# Editing a nanobody against a Citrus ubiquitin-like domain-containing protein

Target, a ubiquitin-like domain-containing protein from Citrus: MLKPSSSKNNKKPQHLINLIIKSQDGDKRFFQFNHDVEIKRLLIKYCETKSQPFKSTPFLINGNRFDYSKTADQLGLKDGDEIDAMYHAFGGGHDHRA

Starting nanobody, numbered sequentially along the chain: EVQLQASGGGLVQPGGSLRLSCAASGITVSKYIMSWYRQAPGKQREVVATIYDDDIFSYQDSVEGRFTISRDMAKNTVYLQMNSLKPEDTAVYFCNARDVVNPTIQYWGQGTQVTVSS

In silico complex, binder last:
Amino acid sequence: MLKPSSSKNNKKPQHLINLIIKSQDGDKRFFQFNHDVEIKRLLIKYCETKSQPFKSTPFLINGNRFDYSKTADQLGLKDGDEIDAMYHAFGGGHDHRA
Amino acid sequence: EVQLQASGGGLVQPGGSLRLSCAASGITVSKYIMSWYRQAPGKQREVVATIYDDDIFSYQDSVEGRFTISRDMAKNTVYLQMNSLKPEDTAVYFCNARDVVNPTIQYWGQGTQVTVSS
Repeated sequence: MLKPSSSKNNKKPQHLINLIIKSQDGDKRFFQFNHDVEIKRLLIKYCETKSQPFKSTPFLINGNRFDYSKTADQLGLKDGDEIDAMYHAFGGGHDHRA
Repeated sequence: EVQLQASGGGLVQPGGSLRLSCAASGITVSKYIMSWYRQAPGKQREVVATIYDDDIFSYQDSVEGRFTISRDMAKNTVYLQMNSLKPEDTAVYFCNARDVVNPTIQYWGQGTQVTVSS
């Protein structure tokens, strides 16, 4: 086996792709994510960085809901693709704390 | 007490490489969101790279493809491999650890100077 070791080139490892998660207020978070693992792991981590509950945050790709248990590959996500986070902040909900 | 000891800075020519190290004590790096920040003279401190876990990373646009954040859990150390360095990368670099559950709990290391000059 030959792993991409201590290479000095600027390429990211082949198993990572760039994904952007964009919230309704225009905030964008840029991630490199393993395309072979469930997208849910990224979505949960995104919510943690925003101090937002995962269960209350719908995510969309090109306006469409999708199965969070699928990998980025299974969803057809490509390098540079965007995912929309549709969290309703305190002003839109009664029980949420942001 | 929590300490983050950043090292590995120096003077390097454009196009060169450096590897920064952040040795942690008082915390386990795998339990924290670990980041490198930098601050150039007259500018605000800005995040450069973050490792959330071994499958999830983030990078500032200007360093994407050139810098790689990694960690060695046996050494409790976070690294920043910086390749293709440019004069605009000149800054003091800081290691940061942020608690996953409570992001107001965070620790800063002392900076290490990186200077990219011919």

Every structure and every verdict on binding here comes from a computed prediction of the interface, not from measurement.

## Step 1. Leucine in place of Tyr59

The edit puts leucine in place of Tyr59, in the binder's CDR2 region, and predicted affinity falls. Tyr59 rests against Gln32 on a strand of the target. Leucine keeps that contact and adds a backbone hydrogen bond with target Phe30, while binder Asp55 stops packing against target Arg41. The new bond apparently does not make up for the missing aromatic ring or the looser fit nearby. The starting design remains the template, the running best on which edits are made.

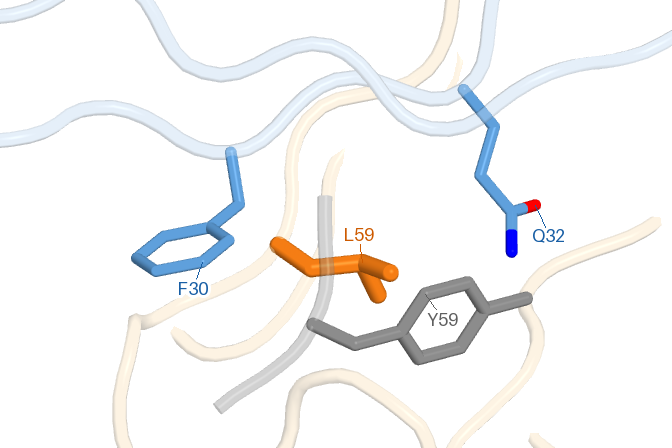
Leucine in place of binder Tyr59, with the old side chain in gray, the new one in orange, and target Phe30 and Gln32 in blue. Only one of the repeated predictions is pictured each time, with dashes for its possible hydrogen bonds; the text goes by what most predictions agree on, which may be fewer bonds.

## Step 2. Tyrosine in place of Ile56

With tyrosine in place of Ile56 in CDR2, the modelled interaction gets much weaker. Ile56 nestles between the target's strand (Phe31, Phe33) and its helix (Leu42, Lys45). The variant cannot be placed reliably on the target, so its contacts are unknown. A long, rigid ring with a polar tip is probably too much for this largely hydrophobic space.

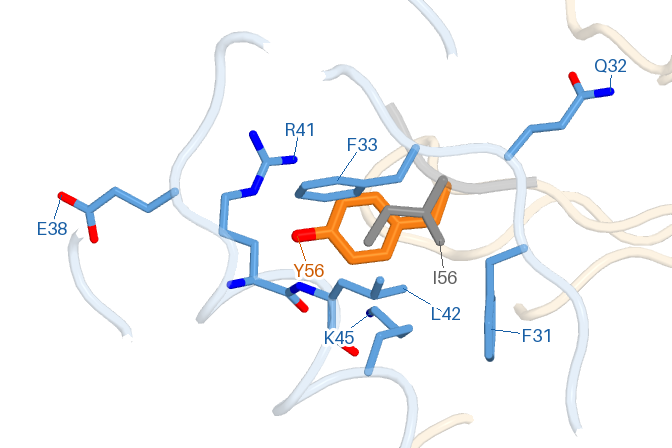
Tyrosine in place of binder Ile56, overlaid on the template's pose among target residues including Phe31, Phe33, Leu42 and Lys45.

## Step 3. Tryptophan in place of Asp55

Tryptophan in place of Asp55 in CDR2 makes the nanobody far less likely to bind, by the model. Asp55 forms a salt bridge with target Arg41, lies against Val37, and hydrogen-bonds to Asn34, partly backbone to backbone. No dependable complex emerges for the variant. Tryptophan is bulky and uncharged, so it likely both removes the charge pairing and crowds the hydrogen bonds.

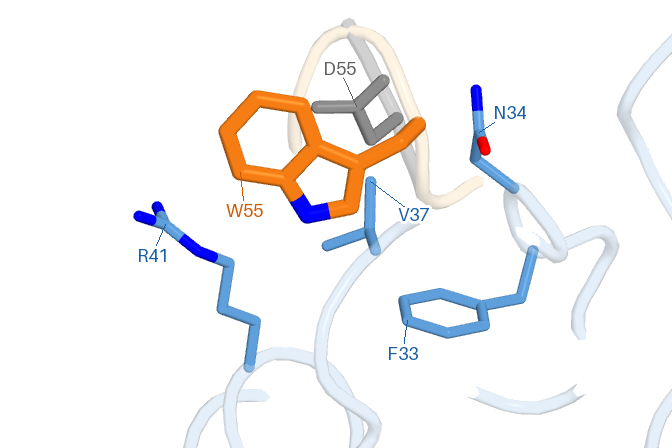
Tryptophan in place of binder Asp55, beside target Phe33, Asn34, Val37 and Arg41.

## Step 4. Arginine in place of Ser58

This step puts arginine in place of Ser58 in CDR2, and predicted affinity falls sharply. Serine only grazes target Phe30 and Phe31, yet with arginine the binding geometry becomes uncertain. Since serine has so little contact to lose, the trouble probably lies in what arginine adds: a long, positive side chain near the target's Lys28 and Arg29.

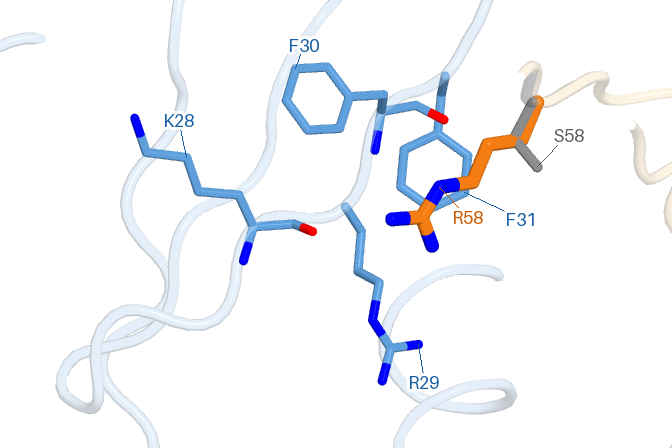
Arginine in place of binder Ser58, overlaid on the template's pose near target Lys28, Arg29, Phe30 and Phe31.

## Step 5. Isoleucine in place of Tyr52

Isoleucine in place of Tyr52 in CDR2 leaves the modelled interaction much weaker. The tyrosine lies against Phe31 on the target's strand and Lys45 and Thr49 on its helix. The model finds no convincing arrangement for the variant. Hydrophobic character alone seems insufficient here, perhaps because a short, branched side chain lacks the reach and flat face of the ring.

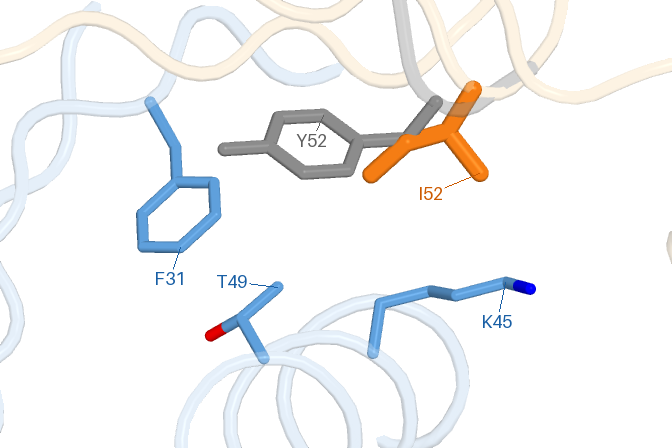
Isoleucine in place of binder Tyr52, with target Phe31, Lys45 and Thr49.

## Step 6. Lysine in place of Asp54

With lysine in place of Asp54 in CDR2, predicted affinity rises. Aspartate has no consistent contact with the target, and lysine merely brushes the target's His15 and Leu16. The clearer changes lie elsewhere: binder Tyr59 gains a backbone hydrogen bond with target Phe30, the binder's framework residue Asp61 settles against that same phenylalanine, and binder Tyr52 loses its contact with target Phe31.

The benefit may therefore be indirect. Reversing the middle charge of the binder's Asp53, Asp54 and Asp55 could ease repulsion within the loop and help it align with the target's strand. Lys54 is carried forward in the new template.

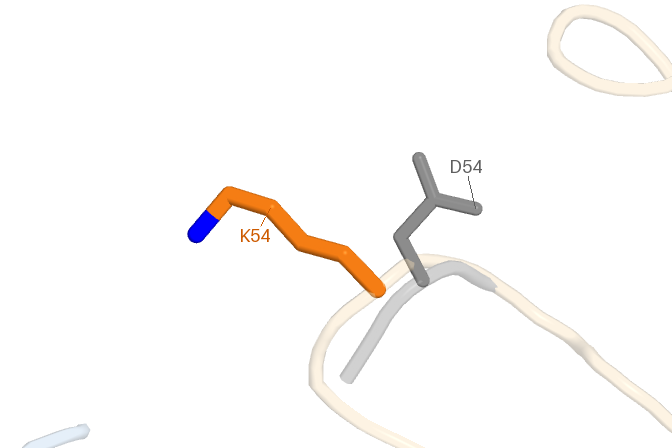
Lysine in place of binder Asp54, with no target residue near enough to be drawn.

## Step 7. Arginine in place of Tyr52

Arginine goes in place of Tyr52, and the design is far less likely to bind, by the model. In this template the tyrosine leans on target Lys45 and Thr49, whereas the arginine variant has no trustworthy placement. Arginine has ample reach, but its charge may be repelled by Lys45. Together with step 5, this suggests a preference for a neutral aromatic ring against the helix.

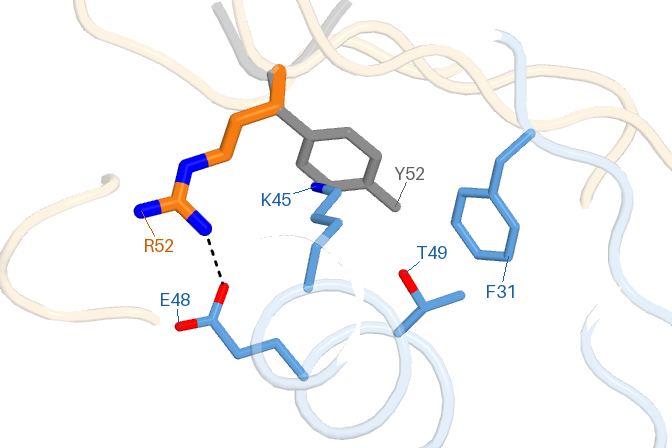
Arginine in place of binder Tyr52, with target Phe31, Lys45, Glu48 and Thr49.

## Step 8. Histidine in place of Ser58

Histidine in place of Ser58 leaves predicted affinity essentially unchanged. Serine now sits against target Phe31, and histidine keeps that contact while also reaching target Arg29. The position can evidently hold a moderately larger, mostly neutral side chain, which points to length or charge as the problem in step 4. The added contact brings no clear gain, and the template keeps Ser58.

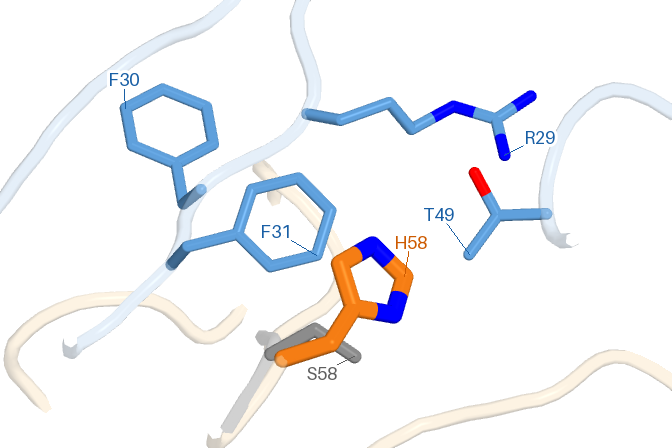
Histidine in place of binder Ser58, near target Arg29, Phe30, Phe31 and Thr49.

## Step 9. Leucine in place of Tyr59

Leucine in place of Tyr59, now on the template carrying Lys54, makes the modelled interaction much weaker. Leucine still touches target Gln32, but the backbone hydrogen bond that Tyr59 makes with target Phe30 disappears. In step 1 the same edit gains this bond and still does worse, so the bond alone cannot explain both results. The tyrosine side chain itself probably matters, perhaps by giving Gln32 a broader surface.

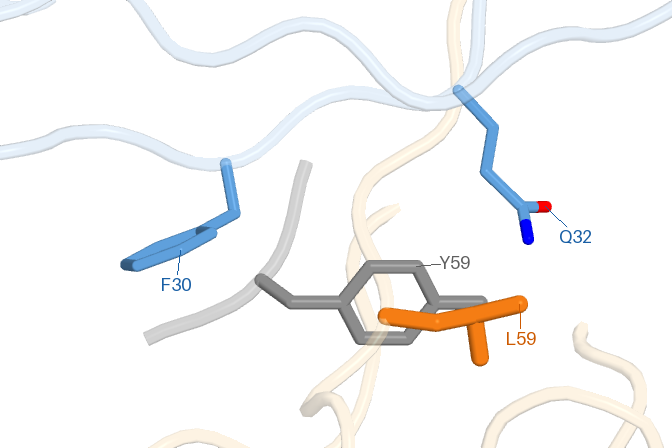
Leucine in place of binder Tyr59, next to target Phe30 and Gln32.

## Step 10. Isoleucine in place of Phe57

The edit places isoleucine in place of Phe57 in CDR2, and the modelled interaction gets stronger. Both residues lie against target Leu16 and form a backbone hydrogen bond with target Gln32. Isoleucine gives up the ring's packing against Gln32, while binder Lys54 gains a hydrogen bond to target His15 that involves the backbone.

Beta-branched residues such as isoleucine favor extended conformations, so the edit may steady the pairing with the target's strand while preserving the hydrophobic contact. Ile57 joins Lys54 in the template.

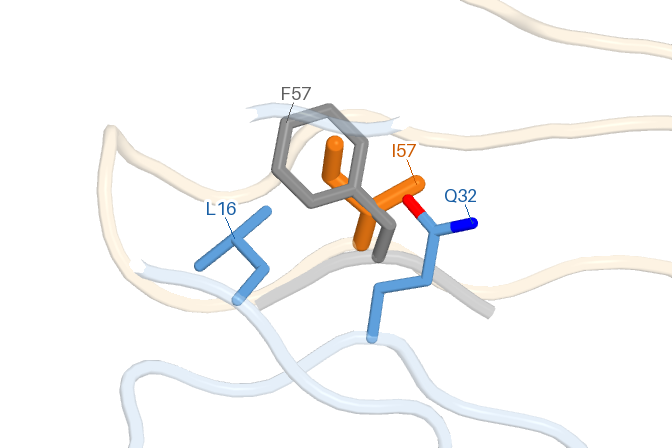
Isoleucine in place of binder Phe57, with target Leu16 and Gln32.

## Step 11. Leucine in place of Lys54

With leucine in place of Lys54, predicted affinity falls steeply. The hydrogen bond to target His15 is lost, and leucine makes only glancing contact with target Leu16. Lysine thus fares better than both an acidic and a hydrophobic residue here. That suggests its positive charge or flexible, polar character contributes something beyond the removal of the original aspartate.

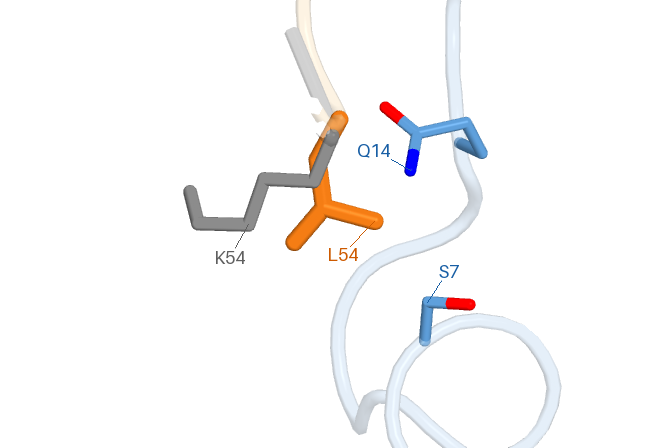
Leucine in place of binder Lys54, with the template overlaid on the variant's pose near target Ser7 and Gln14.

## Step 12. Threonine in place of Asp53

Threonine in place of Asp53 in CDR2 makes binding far less likely, by the model. Asp53 forms a salt bridge with Arg41 on the target's helix, and the variant settles into no reliable position. Threonine is also small and polar but has no charge, so the lost ion pair is the likely cause.

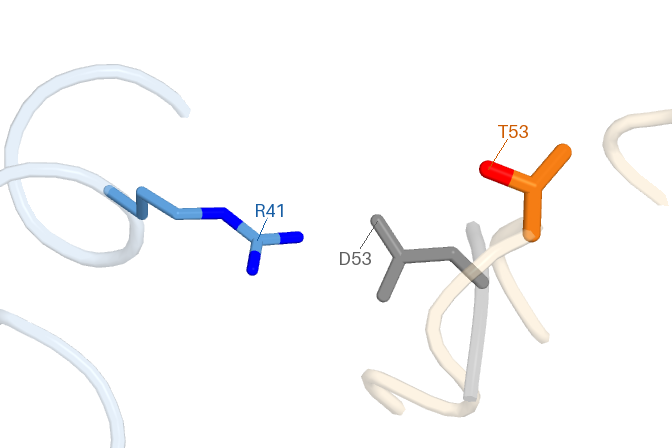
Threonine in place of binder Asp53, overlaid on the template's pose beside target Arg41.

## Step 13. Phenylalanine in place of Asp53

This step tries phenylalanine in place of Asp53, and the modelled interaction gets far weaker. The side chain can no longer form a salt bridge with target Arg41, and the predicted complex is too uncertain to show any replacement contact. Aromatic rings can stack against arginine, but nothing suggests that this compensates here.

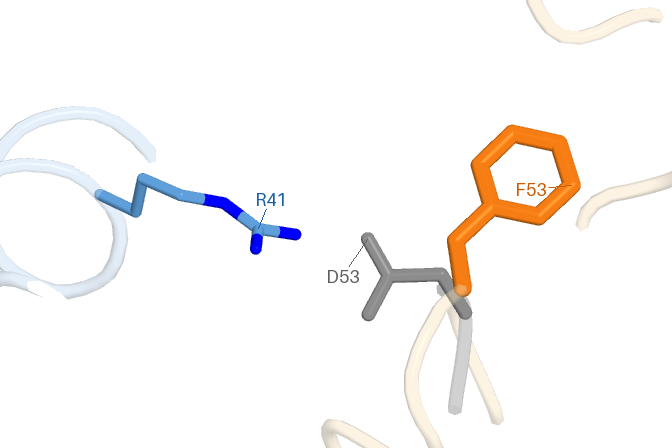
Phenylalanine in place of binder Asp53, superimposed on the template's pose next to target Arg41.

## Step 14. Lysine in place of Asp55

Lysine in place of Asp55 brings a large fall in predicted affinity. The template's aspartate hydrogen-bonds to target Asn34 and pairs with target Arg41, while the variant yields no credible binding mode. Lysine probably turns the attraction to Arg41 into repulsion. The same charge reversal helps next door at position 54, where the aspartate has no steady target partner to lose.

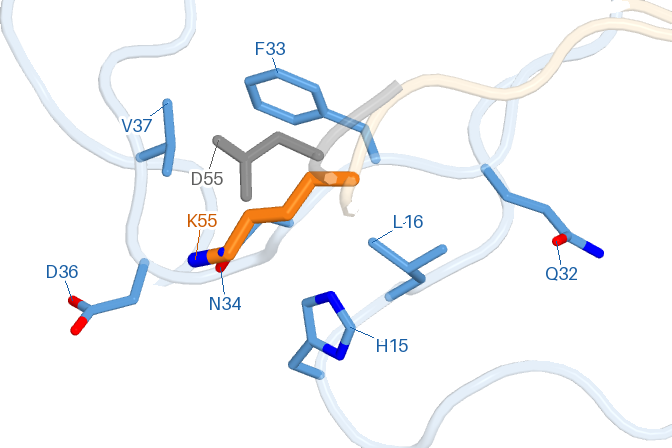
Lysine in place of binder Asp55, overlaid on the template's pose among target residues including Phe33, Asn34, Asp36 and Val37.

## Step 15. Valine in place of Ile56

With valine in place of Ile56, the nanobody is much less likely to bind, by the model. Isoleucine in this template contacts target Phe33, Arg41, Leu42 and Lys45. Valine, just one carbon smaller, keeps Phe33 and Lys45 but no longer reaches Arg41 or Leu42. Such a large penalty for a conservative edit suggests that the space between strand and helix needs to be filled closely.

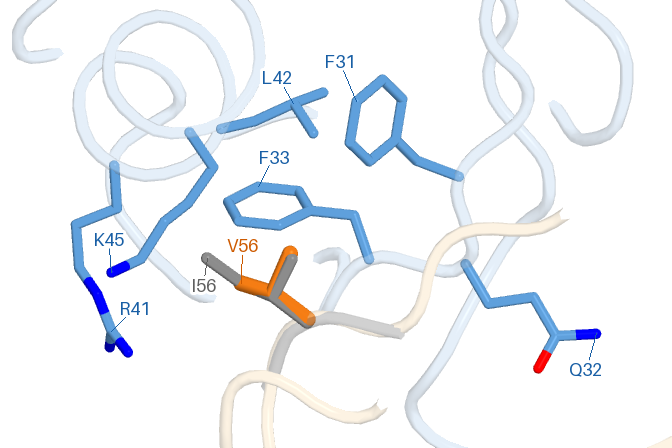
Valine in place of binder Ile56, among target Phe31, Gln32, Phe33, Arg41, Leu42 and Lys45.

## Step 16. Glutamine in place of Asp53

Glutamine goes in place of Asp53, and predicted affinity falls a long way. The salt bridge to target Arg41 is no longer possible, and the variant's orientation is unresolved. Glutamine could accept a hydrogen bond from arginine, but like threonine and phenylalanine it is neutral. The missing negative charge is the simplest explanation for all three.

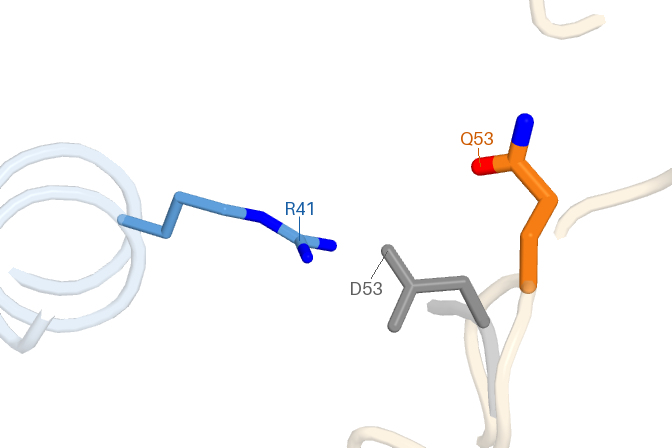
Glutamine in place of binder Asp53, laid over the template's pose beside target Arg41.

## Step 17. Tryptophan in place of Ile56

Tryptophan in place of Ile56 makes the modelled interaction far weaker. Isoleucine fits among target Phe33, Arg41, Leu42 and Lys45, but the model cannot seat the tryptophan variant with any certainty. The indole probably overfills the site, as tyrosine seems to, while valine underfills it. The template keeps Ile56.

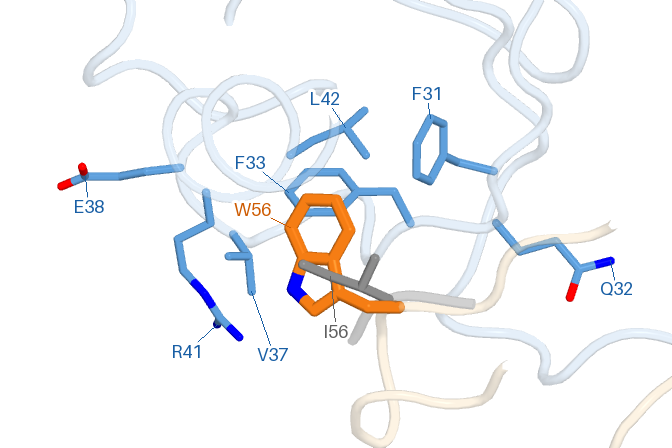
Tryptophan in place of binder Ile56, overlaid on the template's pose among target residues including Phe31, Phe33, Arg41 and Leu42.

## The resulting design

The best design is the template from step 10, with lysine in place of Asp54 and isoleucine in place of Phe57. Its predicted affinity is far higher than that of the starting nanobody, and its interface is modelled with confidence.

Final sequence: EVQLQASGGGLVQPGGSLRLSCAASGITVSKYIMSWYRQAPGKQREVVATIYDKDIISYQDSVEGRFTISRDMAKNTVYLQMNSLKPEDTAVYFCNARDVVNPTIQYWGQGTQVTVSS

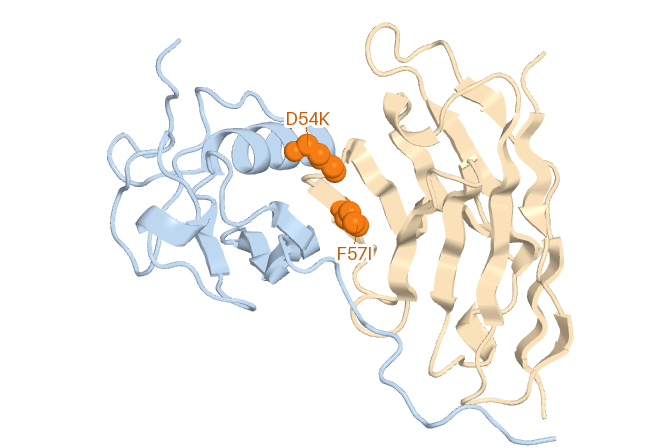
The whole final complex, with the target in pale blue, the binder in pale orange, and the binder's Lys54 and Ile57 side chains as orange spheres.

## What this target wants from a binder

The predictions favor a CDR2 that runs alongside the target's strand, with binder positions 55, 57 and 59 pairing backbone to backbone with target Asn34, Gln32 and Phe30, respectively. The binder's framework residues Asp61 and Glu64 add packing against Phe30, though neither is tested by an edit.

Toward the target's helix, they favor aspartates at binder positions 53 and 55 to meet Arg41, isoleucine at 56 to fill the space beside Phe33 and Leu42, and tyrosine at 52 against Lys45. Elsewhere they prefer isoleucine to phenylalanine at 57, against target Leu16, and tyrosine to leucine at 59, against target Gln32. Lysine is the best residue tried at 54, near target His15, and either serine or histidine serves at 58.

By the model, a binder should avoid neutral residues at 53, tryptophan or lysine at 55, and either aromatic bulk or a shorter side chain at 56. It should also avoid arginine at 52 or 58, leucine at 54, and aliphatic replacements for the tyrosines at 52 and 59.